# Mutational analysis of a minibinder against a CULT domain-containing protein

The target is a CULT domain-containing protein from Chironomidae.

Target sequence: MKCLQLILFGILLSVKLTKLELRSEENTDTTPIEGYFLCKSCGTDTLIANLIINDRISEQAISISNFTIGEEKKKFIVVQELVNPLGLKFKLITTKKAHCAKNPNSIWYPGGSWFEGFSWKVCQCPSCKAHLGWMFERSEIVARSNPVLPSDKGFYGIILDSVISESYADSLLMLDRVLRH

Starting binder sequence: MRFDEIETFPNASYLPLSEKVEPVIVELDGRTYRVFIAPPVGNDDNDIILVVVADPDDEDGTVKILPVDEKDADDDSVTAEDIAEAAVERLRQ

Computed backbone of the complex, before any changes:
């Protein structure tokens, strides 16, 4: 973990050299999907790493860290730590899409959240109903069209501890079989 | 004041609320309730006011959600304290 912060600092130093290469690092690469994050409780696909958004950061975040993913460790995700008024802390990743249960009758809750200008809904795993995080949508879009799921202007906040990467899950399954017996 | 259908979240981890949302304290029947009121976002008459009640005696740590239509709280004389007290009284039913 500490090495990830040094890697990020080195990336910032290289930014002042050429803007063209900085833009290529900013985008998800064009290679095939590198993996899924799965619901930790049931293994259902929750999100695709390529859809993670690194620039959706709340001003309320109490800490920000980077987590390196993918082959060759050329991709990283930003993890922000957030706290609610009841003292509960969350390590949140933000993504363009996540697999949340659809409920057309659910209500978008208005403001007060960590992300100003957005209304929110709870995101639950569609298979096992585990709490995965939240959906966020622009409040003005909610008022106009009341969508069931976030539009392209919205996003998802997924609790890091509610998911596990596909490759890491495969590793744990092998270890579990060895250790259990 | 009329509340929409009350929802129950299993615990406070379901709340993505900012620390800027300060509780209204309601004392009723020897108990102290913390009520979080998130103001409506937007300018539409159909805006929802979110009212969240943390019950100090709920050992399971559940949280009650009482959405109220802004129209039902749109009287200029209605204060945050009035809303919070009405929410706590509604939960006693």
């Amino acid at each position: 973990m500490k090495c990830l912060q040094l890697i990020l600092f080195g990336i910032l130093l290289s930014v002042k050299l050429t803007k063209l290469e900085l833009r290529s690092e900013e985008n998800t690469d064009t290679t095939p999907i590198e993996g899924y994050f799965l619901c930790k409780s049931c293994g259902t696909d929750t999100l695709i790493a390529n859809l993670i958004i690194n620039d959706r950061i709340s001003e309320q975040a109490i800490s920000i860290s980077n987590f390196t993913i993918g082959e060759e460790k050329k991709k990283f995700i930003v993890v922000q730590e957030l706290v609610n008024p009841l003292g509960l802390k969350f390590k949140l990743i933000t993504t363009k899409k996540a697999h949340c249960a659809k409920n057309p009758n659910s209500i978008w809750y208005p403001g007060g959240s960590w992300f100003e200008g957005f209304s929110w809904k709870v995101c639950q795993c569609p298979s096992c109903k585990a709490h995965l995080g939240w959906m966020f949508e622009r409040s003005e879009i909610v008022a106009r069209s009341n969508p069931v799921l976030p539009s392209d202007k919205g996003f998802y906040g997924i609790i890091l501890d509610s998911v596990i990467s596909e490759s890491y899950a495969d590793s744990l399954l092998m270890l579990d079989r060895v250790l259990r017996h | 004041m009329r509340f929409d259908e009350i929802e129950t979240f299993p615990n406070a981890s379901y709340l993505p609320l900012s620390e800027k949302v300060e509780p209204v304290i309601v004392e009723l029947d020897g108990r102290t309730y913390r009520v979080f009121i998130a103001p409506p976002v937007g300018n539409d008459d159909n805006d929802i006011i979110l009212v969240v009640v943390a019950d100090p005696d709920d050992e399971d740590g559940t949280v009650k959600i009482l959405p109220v239509d802004e129209k039902d709280a749109d009287d200029d004389s209605v204060t945050a304290e009035d809303i919070a007290e009405a929410a706590v009284e509604r939960l006693r039913q």

All structures and binding effects described here are predictions rather than measurements, and they may be mistaken.

## Leucine in place of Tyr14

With the starting binder as the template, leucine in place of Tyr14 is predicted to weaken binding greatly. This loop tyrosine lies against target Val122 and His131, and its backbone hydrogen-bonds to target Trp134. The mutant has no reliably modelled binding position, which suggests that a smaller aliphatic side chain cannot substitute for the ring.

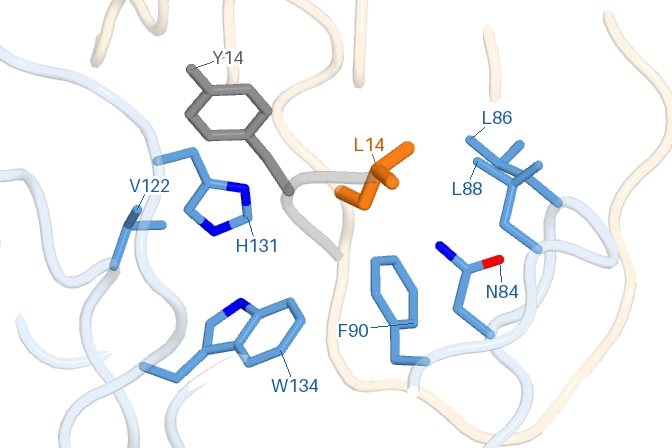
Leucine in place of Tyr14 near target Val122, His131 and Trp134, with the old side chain gray, the new one orange and target residues blue. Each close-up shows one of several predicted models, with close polar atoms joined by dashes; the text follows the consensus of the predictions, so the two can differ.

## Glycine in place of Ser13, leucine in place of Tyr14

Combining glycine in place of Ser13 with leucine in place of Tyr14 gives a large predicted loss. In the template, Ser13 rests against target Phe90. Glycine removes that side chain and may loosen the loop, but the mutant cannot be placed with confidence, and the leucine alone is enough for such a loss.

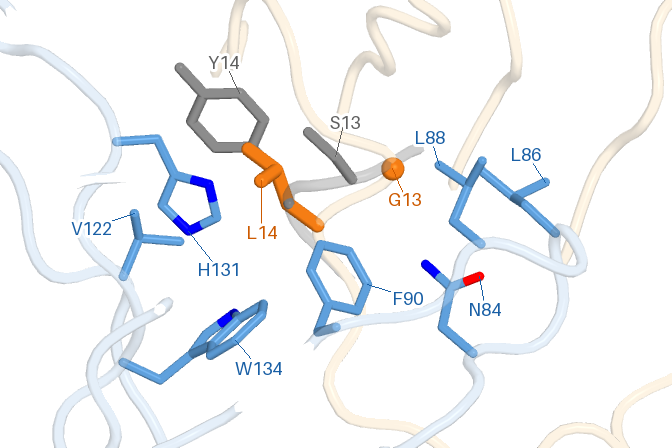
Glycine in place of Ser13 and leucine in place of Tyr14, with target Phe90, Val122 and His131.

## Phenylalanine in place of Leu15, serine in place of Pro16

Phenylalanine in place of Leu15 with serine in place of Pro16 is predicted to be severely damaging. The template's Leu15 backbone hydrogen-bonds to target Asn84, while Pro16 nestles among target Ser113, Trp114, Trp120 and Trp134. No dependable complex emerges for the mutant. A small polar serine probably suits this tryptophan pocket poorly, although neither mutation is tested alone.

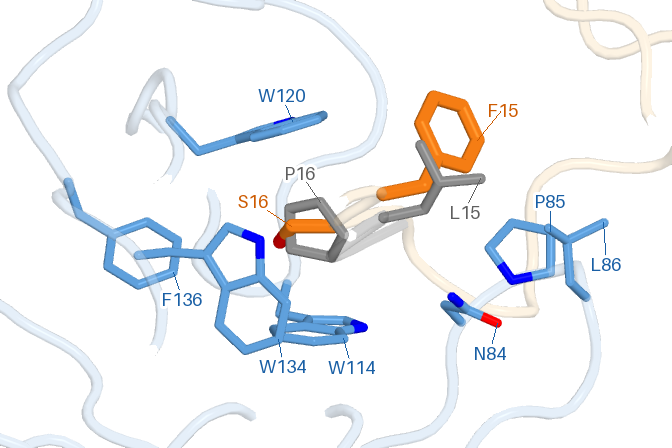
Phenylalanine in place of Leu15 and serine in place of Pro16, with target Asn84, Trp114, Trp120 and Trp134.

## Proline in place of Ser18

With proline in place of Ser18, predicted binding is much weaker. The loop serine hydrogen-bonds to target Gln60 and pairs backbone to backbone with target Gly112. Proline has neither a hydroxyl nor an amide hydrogen and restricts the backbone, which may explain why the mutant's placement is uncertain.

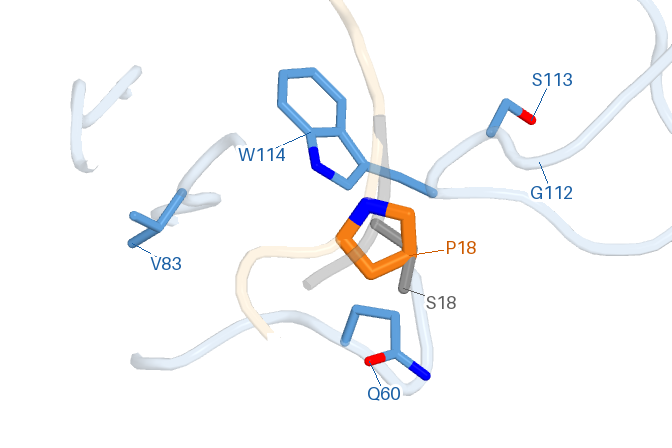
Proline in place of Ser18, with target Gln60 and Gly112.

## Leucine in place of Ala12, valine in place of Leu17

Together, leucine in place of Ala12 and valine in place of Leu17 are predicted to impair binding sharply. In the template loop, Ala12 touches target Leu86, and Leu17 lies against target Pro85 and Gly112. Both replacements remain nonpolar, so shape may be the difficulty, but the modelled complex is too uncertain to show it.

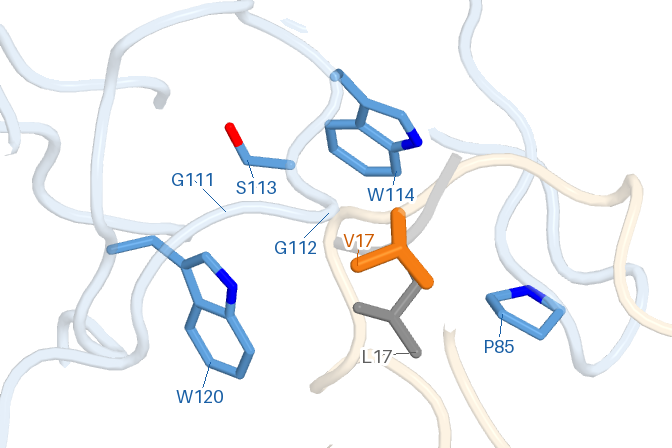
Valine in place of Leu17, with target Pro85, Gly112 and Trp114.

## Glycine in place of Tyr14, arginine in place of Ile65

Glycine in place of Tyr14 plus arginine in place of Ile65 produces a large predicted loss. The first removes the ring beside target Val122 and His131, and the second puts a charge where the binder's fifth strand meets target Tyr109. Either could leave the mutant without a well-defined binding mode, as it is here.

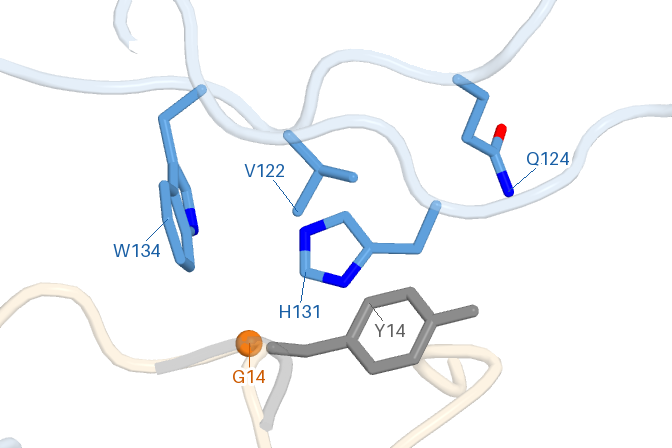
Glycine in place of Tyr14, with target Val122, His131 and Trp134.

## Asparagine in place of Ala12

Asparagine in place of Ala12 is predicted to weaken binding greatly. Like alanine, it touches target Leu86 and hydrogen-bonds through its backbone to target Asn84, so the contacts do not explain the result. A polar amide may be costly beside the hydrophobic leucine.

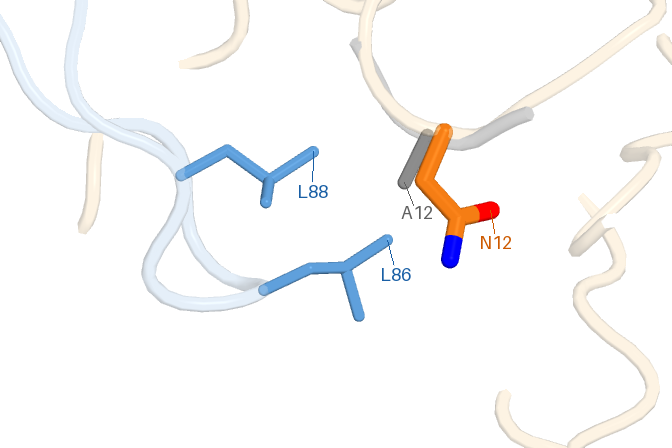
Asparagine in place of Ala12, with target Leu86 and Leu88.

## Proline in place of Glu19, isoleucine in place of Val21

Proline in place of Glu19 with isoleucine in place of Val21 is predicted to improve binding. Proline keeps the contact with target Val83, offering it an uncharged surface and perhaps stiffening the loop. Isoleucine settles against target Gly112, which valine only grazes. Their contributions cannot be separated, and both enter the template.

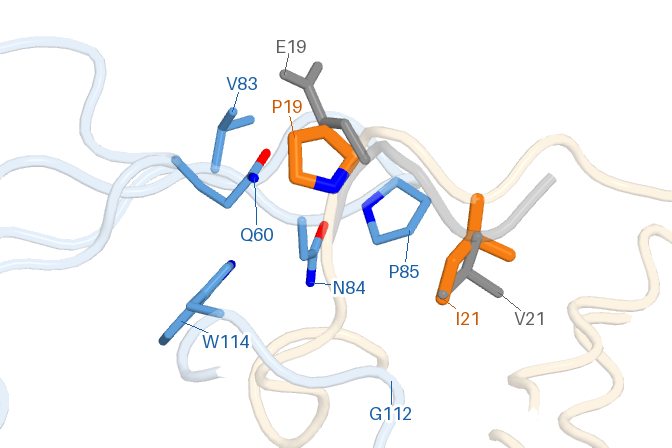
Proline in place of Glu19 and isoleucine in place of Val21, with target Val83 and Gly112.

## Threonine in place of Leu15

Threonine in place of Leu15 is predicted to be highly damaging. The leucine's hydrogen bond to target Asn84 uses backbone atoms that threonine also has, yet the mutant finds no convincing position. A polar, beta-branched residue may disfavor the loop shape that this bond requires.

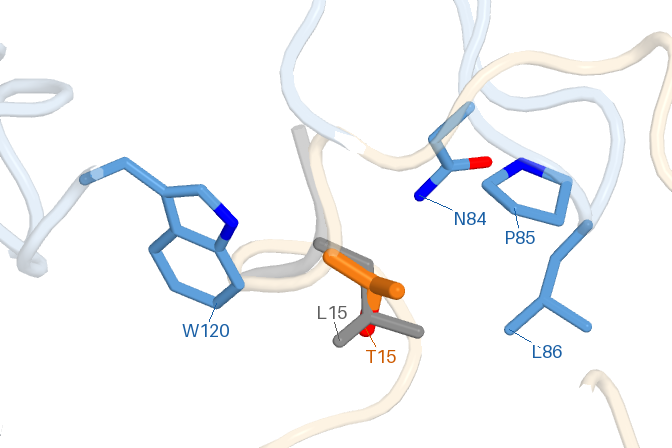
Threonine in place of Leu15, with target Asn84, Pro85 and Leu86.

## Methionine in place of Ala12, serine in place of Pro67

Methionine in place of Ala12 with serine in place of Pro67 leaves predicted binding essentially unchanged. Methionine preserves the contacts with target Asn84 and Leu86, while binder position 67, in the fifth strand, has no consistent contact before or after. Binder Ile6 gains contact with target Ile107, but binder Ile48 and Leu50 lose target Pro110 and Trp120, respectively. These shifts may cancel, and the template is retained.

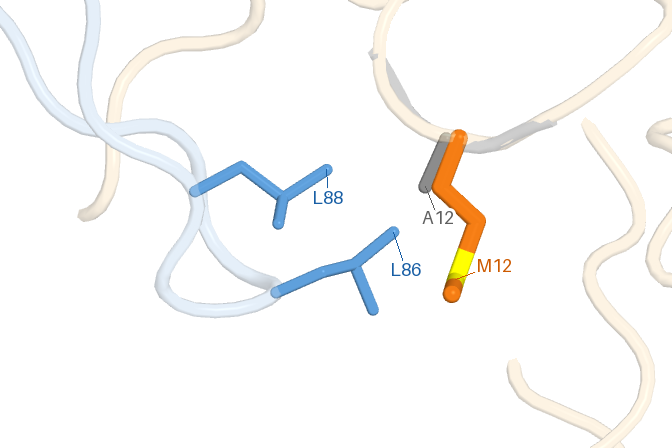
Methionine in place of Ala12, with target Leu86 and Leu88.

## Glycine in place of Ile6

Glycine in place of Ile6 brings a predicted gain. The isoleucine has no lasting target contact, and glycine only brushes target Ile107 and Tyr109, so the benefit probably comes from letting the loop adjust. Binder Glu7 gains a backbone hydrogen bond to target Tyr109, and binder Ile65 reaches target Trp120, although binder Phe9 and Val41 lose target Trp120 and Ser139, respectively. This mutant becomes the template.

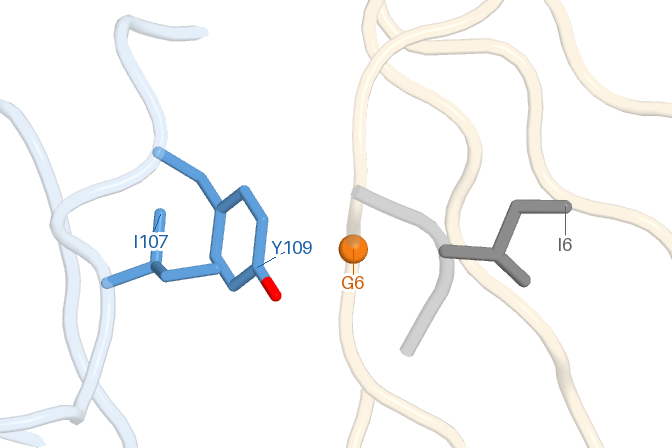
Glycine in place of Ile6, with target Ile107 and Tyr109.

## Arginine in place of Phe36

With arginine in place of Phe36, predicted binding is far weaker. Both side chains reach target Pro85 and Leu86 from the binder's second strand. Since the partners are unchanged, the likely cause is the exchange of an aromatic ring for a charged group on a nonpolar patch.

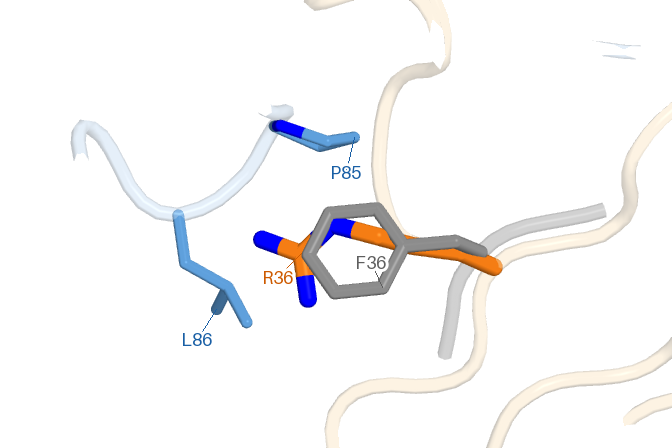
Arginine in place of Phe36, with target Pro85 and Leu86.

## Proline in place of Ala12, lysine in place of Asn46

Proline in place of Ala12 with lysine in place of Asn46 is predicted to strengthen binding. Proline retains the contacts with target Asn84 and Leu86, and neither residue at binder position 46, in the fourth strand, steadily engages the target. Binder Glu7 now lies against target Ile107 and hydrogen-bonds to its backbone, while binder Pro67 meets target Tyr109. Proline may preorganize the loop, though the lysine could also contribute. Both mutations are carried into the template.

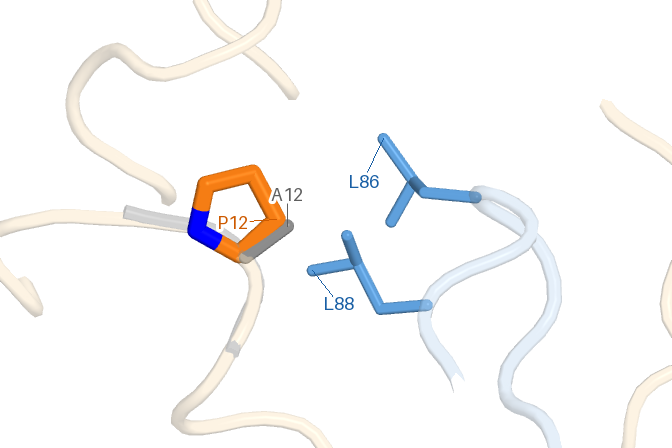
Proline in place of Ala12, with target Leu86 and Leu88.

## Valine in place of Leu17

On its own, valine in place of Leu17 is predicted to impair binding severely. Valine keeps the contacts with target Pro85 and Gly112 and the backbone hydrogen bond to target Trp114, but binder Leu50 parts from target Trp120. The shorter, beta-branched side chain may alter how the loop and neighboring strands sit on the target.

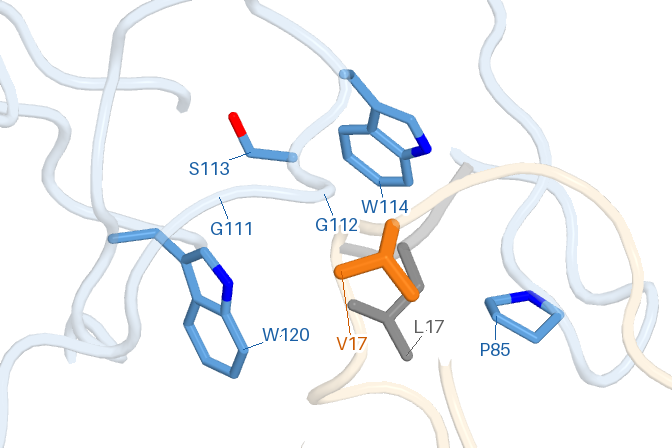
Valine in place of Leu17, with target Pro85, Gly112, Trp114 and Trp120.

## Valine in place of Leu17, glutamine in place of Pro67

Valine in place of Leu17 with glutamine in place of Pro67 is predicted to weaken binding. Glutamine maintains the contact with target Tyr109, but valine loses target Gly112, and binder Glu7 and Leu50 no longer lie against target Ile107 and Trp120, respectively. The predicted loss is smaller than with valine alone, a difference the contacts leave unexplained.

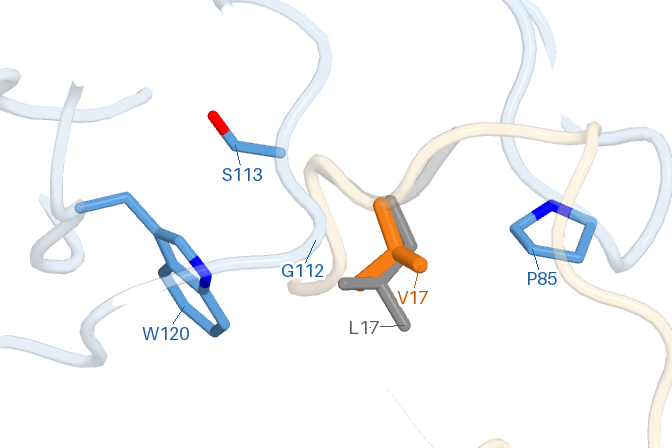
Valine in place of Leu17, with target Pro85, Gly112 and Trp120.

## Leucine in place of Asn43

Leucine in place of Asn43 is predicted to be tolerated, with no clear gain or loss. The asparagine, in the third strand, only skims target Pro110, Ser139 and Ala143. Leucine makes firmer contact with target Ala143, perhaps offset by binder Glu7 losing its interactions with target Ile107. The mutation is not kept.

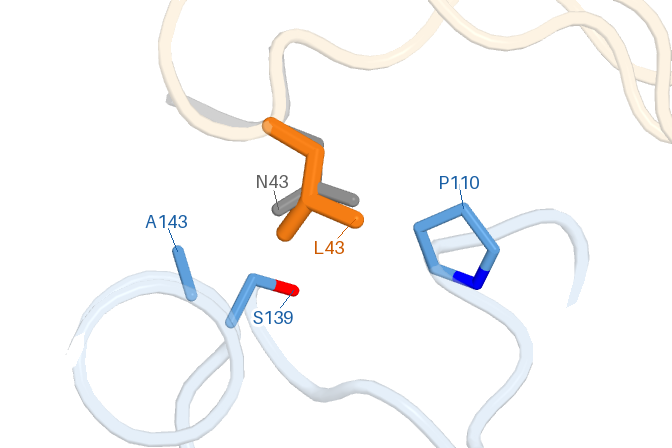
Leucine in place of Asn43, with target Pro110, Ser139 and Ala143.

## Final design

The best design carries glycine in place of Ile6, proline in place of both Ala12 and Glu19, isoleucine in place of Val21 and lysine in place of Asn46. Its interface is confidently modelled, and its predicted binding is much stronger than that of the starting binder.

Final sequence: MRFDEGETFPNPSYLPLSPKIEPVIVELDGRTYRVFIAPPVGNDDKDIILVVVADPDDEDGTVKILPVDEKDADDDSVTAEDIAEAAVERLRQ

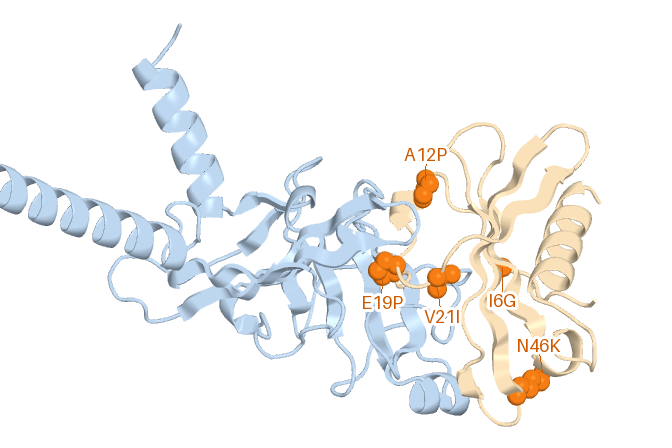
The final complex, with the target pale blue, the binder pale orange and side chains that differ from the start as orange spheres.

## What the target favors

The predictions favor a precisely shaped loop across binder residues 12 to 19. Its core is an aromatic Tyr14 against target Val122 and His131, Pro16 in the target's tryptophan pocket, leucines at positions 15 and 17, and Ser18 hydrogen-bonded to target Gln60 and Gly112. Prolines at binder positions 12 and 19 accompany predicted gains, each alongside another mutation.

Around this loop, the models favor nonpolar cover: binder Phe36 on target Pro85 and Leu86, and binder Leu50 and Ile65 on target Tyr109 and Trp120. Glycine at binder position 6 appears to help its neighbor Glu7 engage target Tyr109.

In the binder, the predictions argue against asparagine at position 12, losing the ring at 14, threonine at 15, valine at 17, proline at 18 and arginine at 36. Several of these keep the original contacts, so reaching the same target residues appears insufficient unless shape and polarity also match.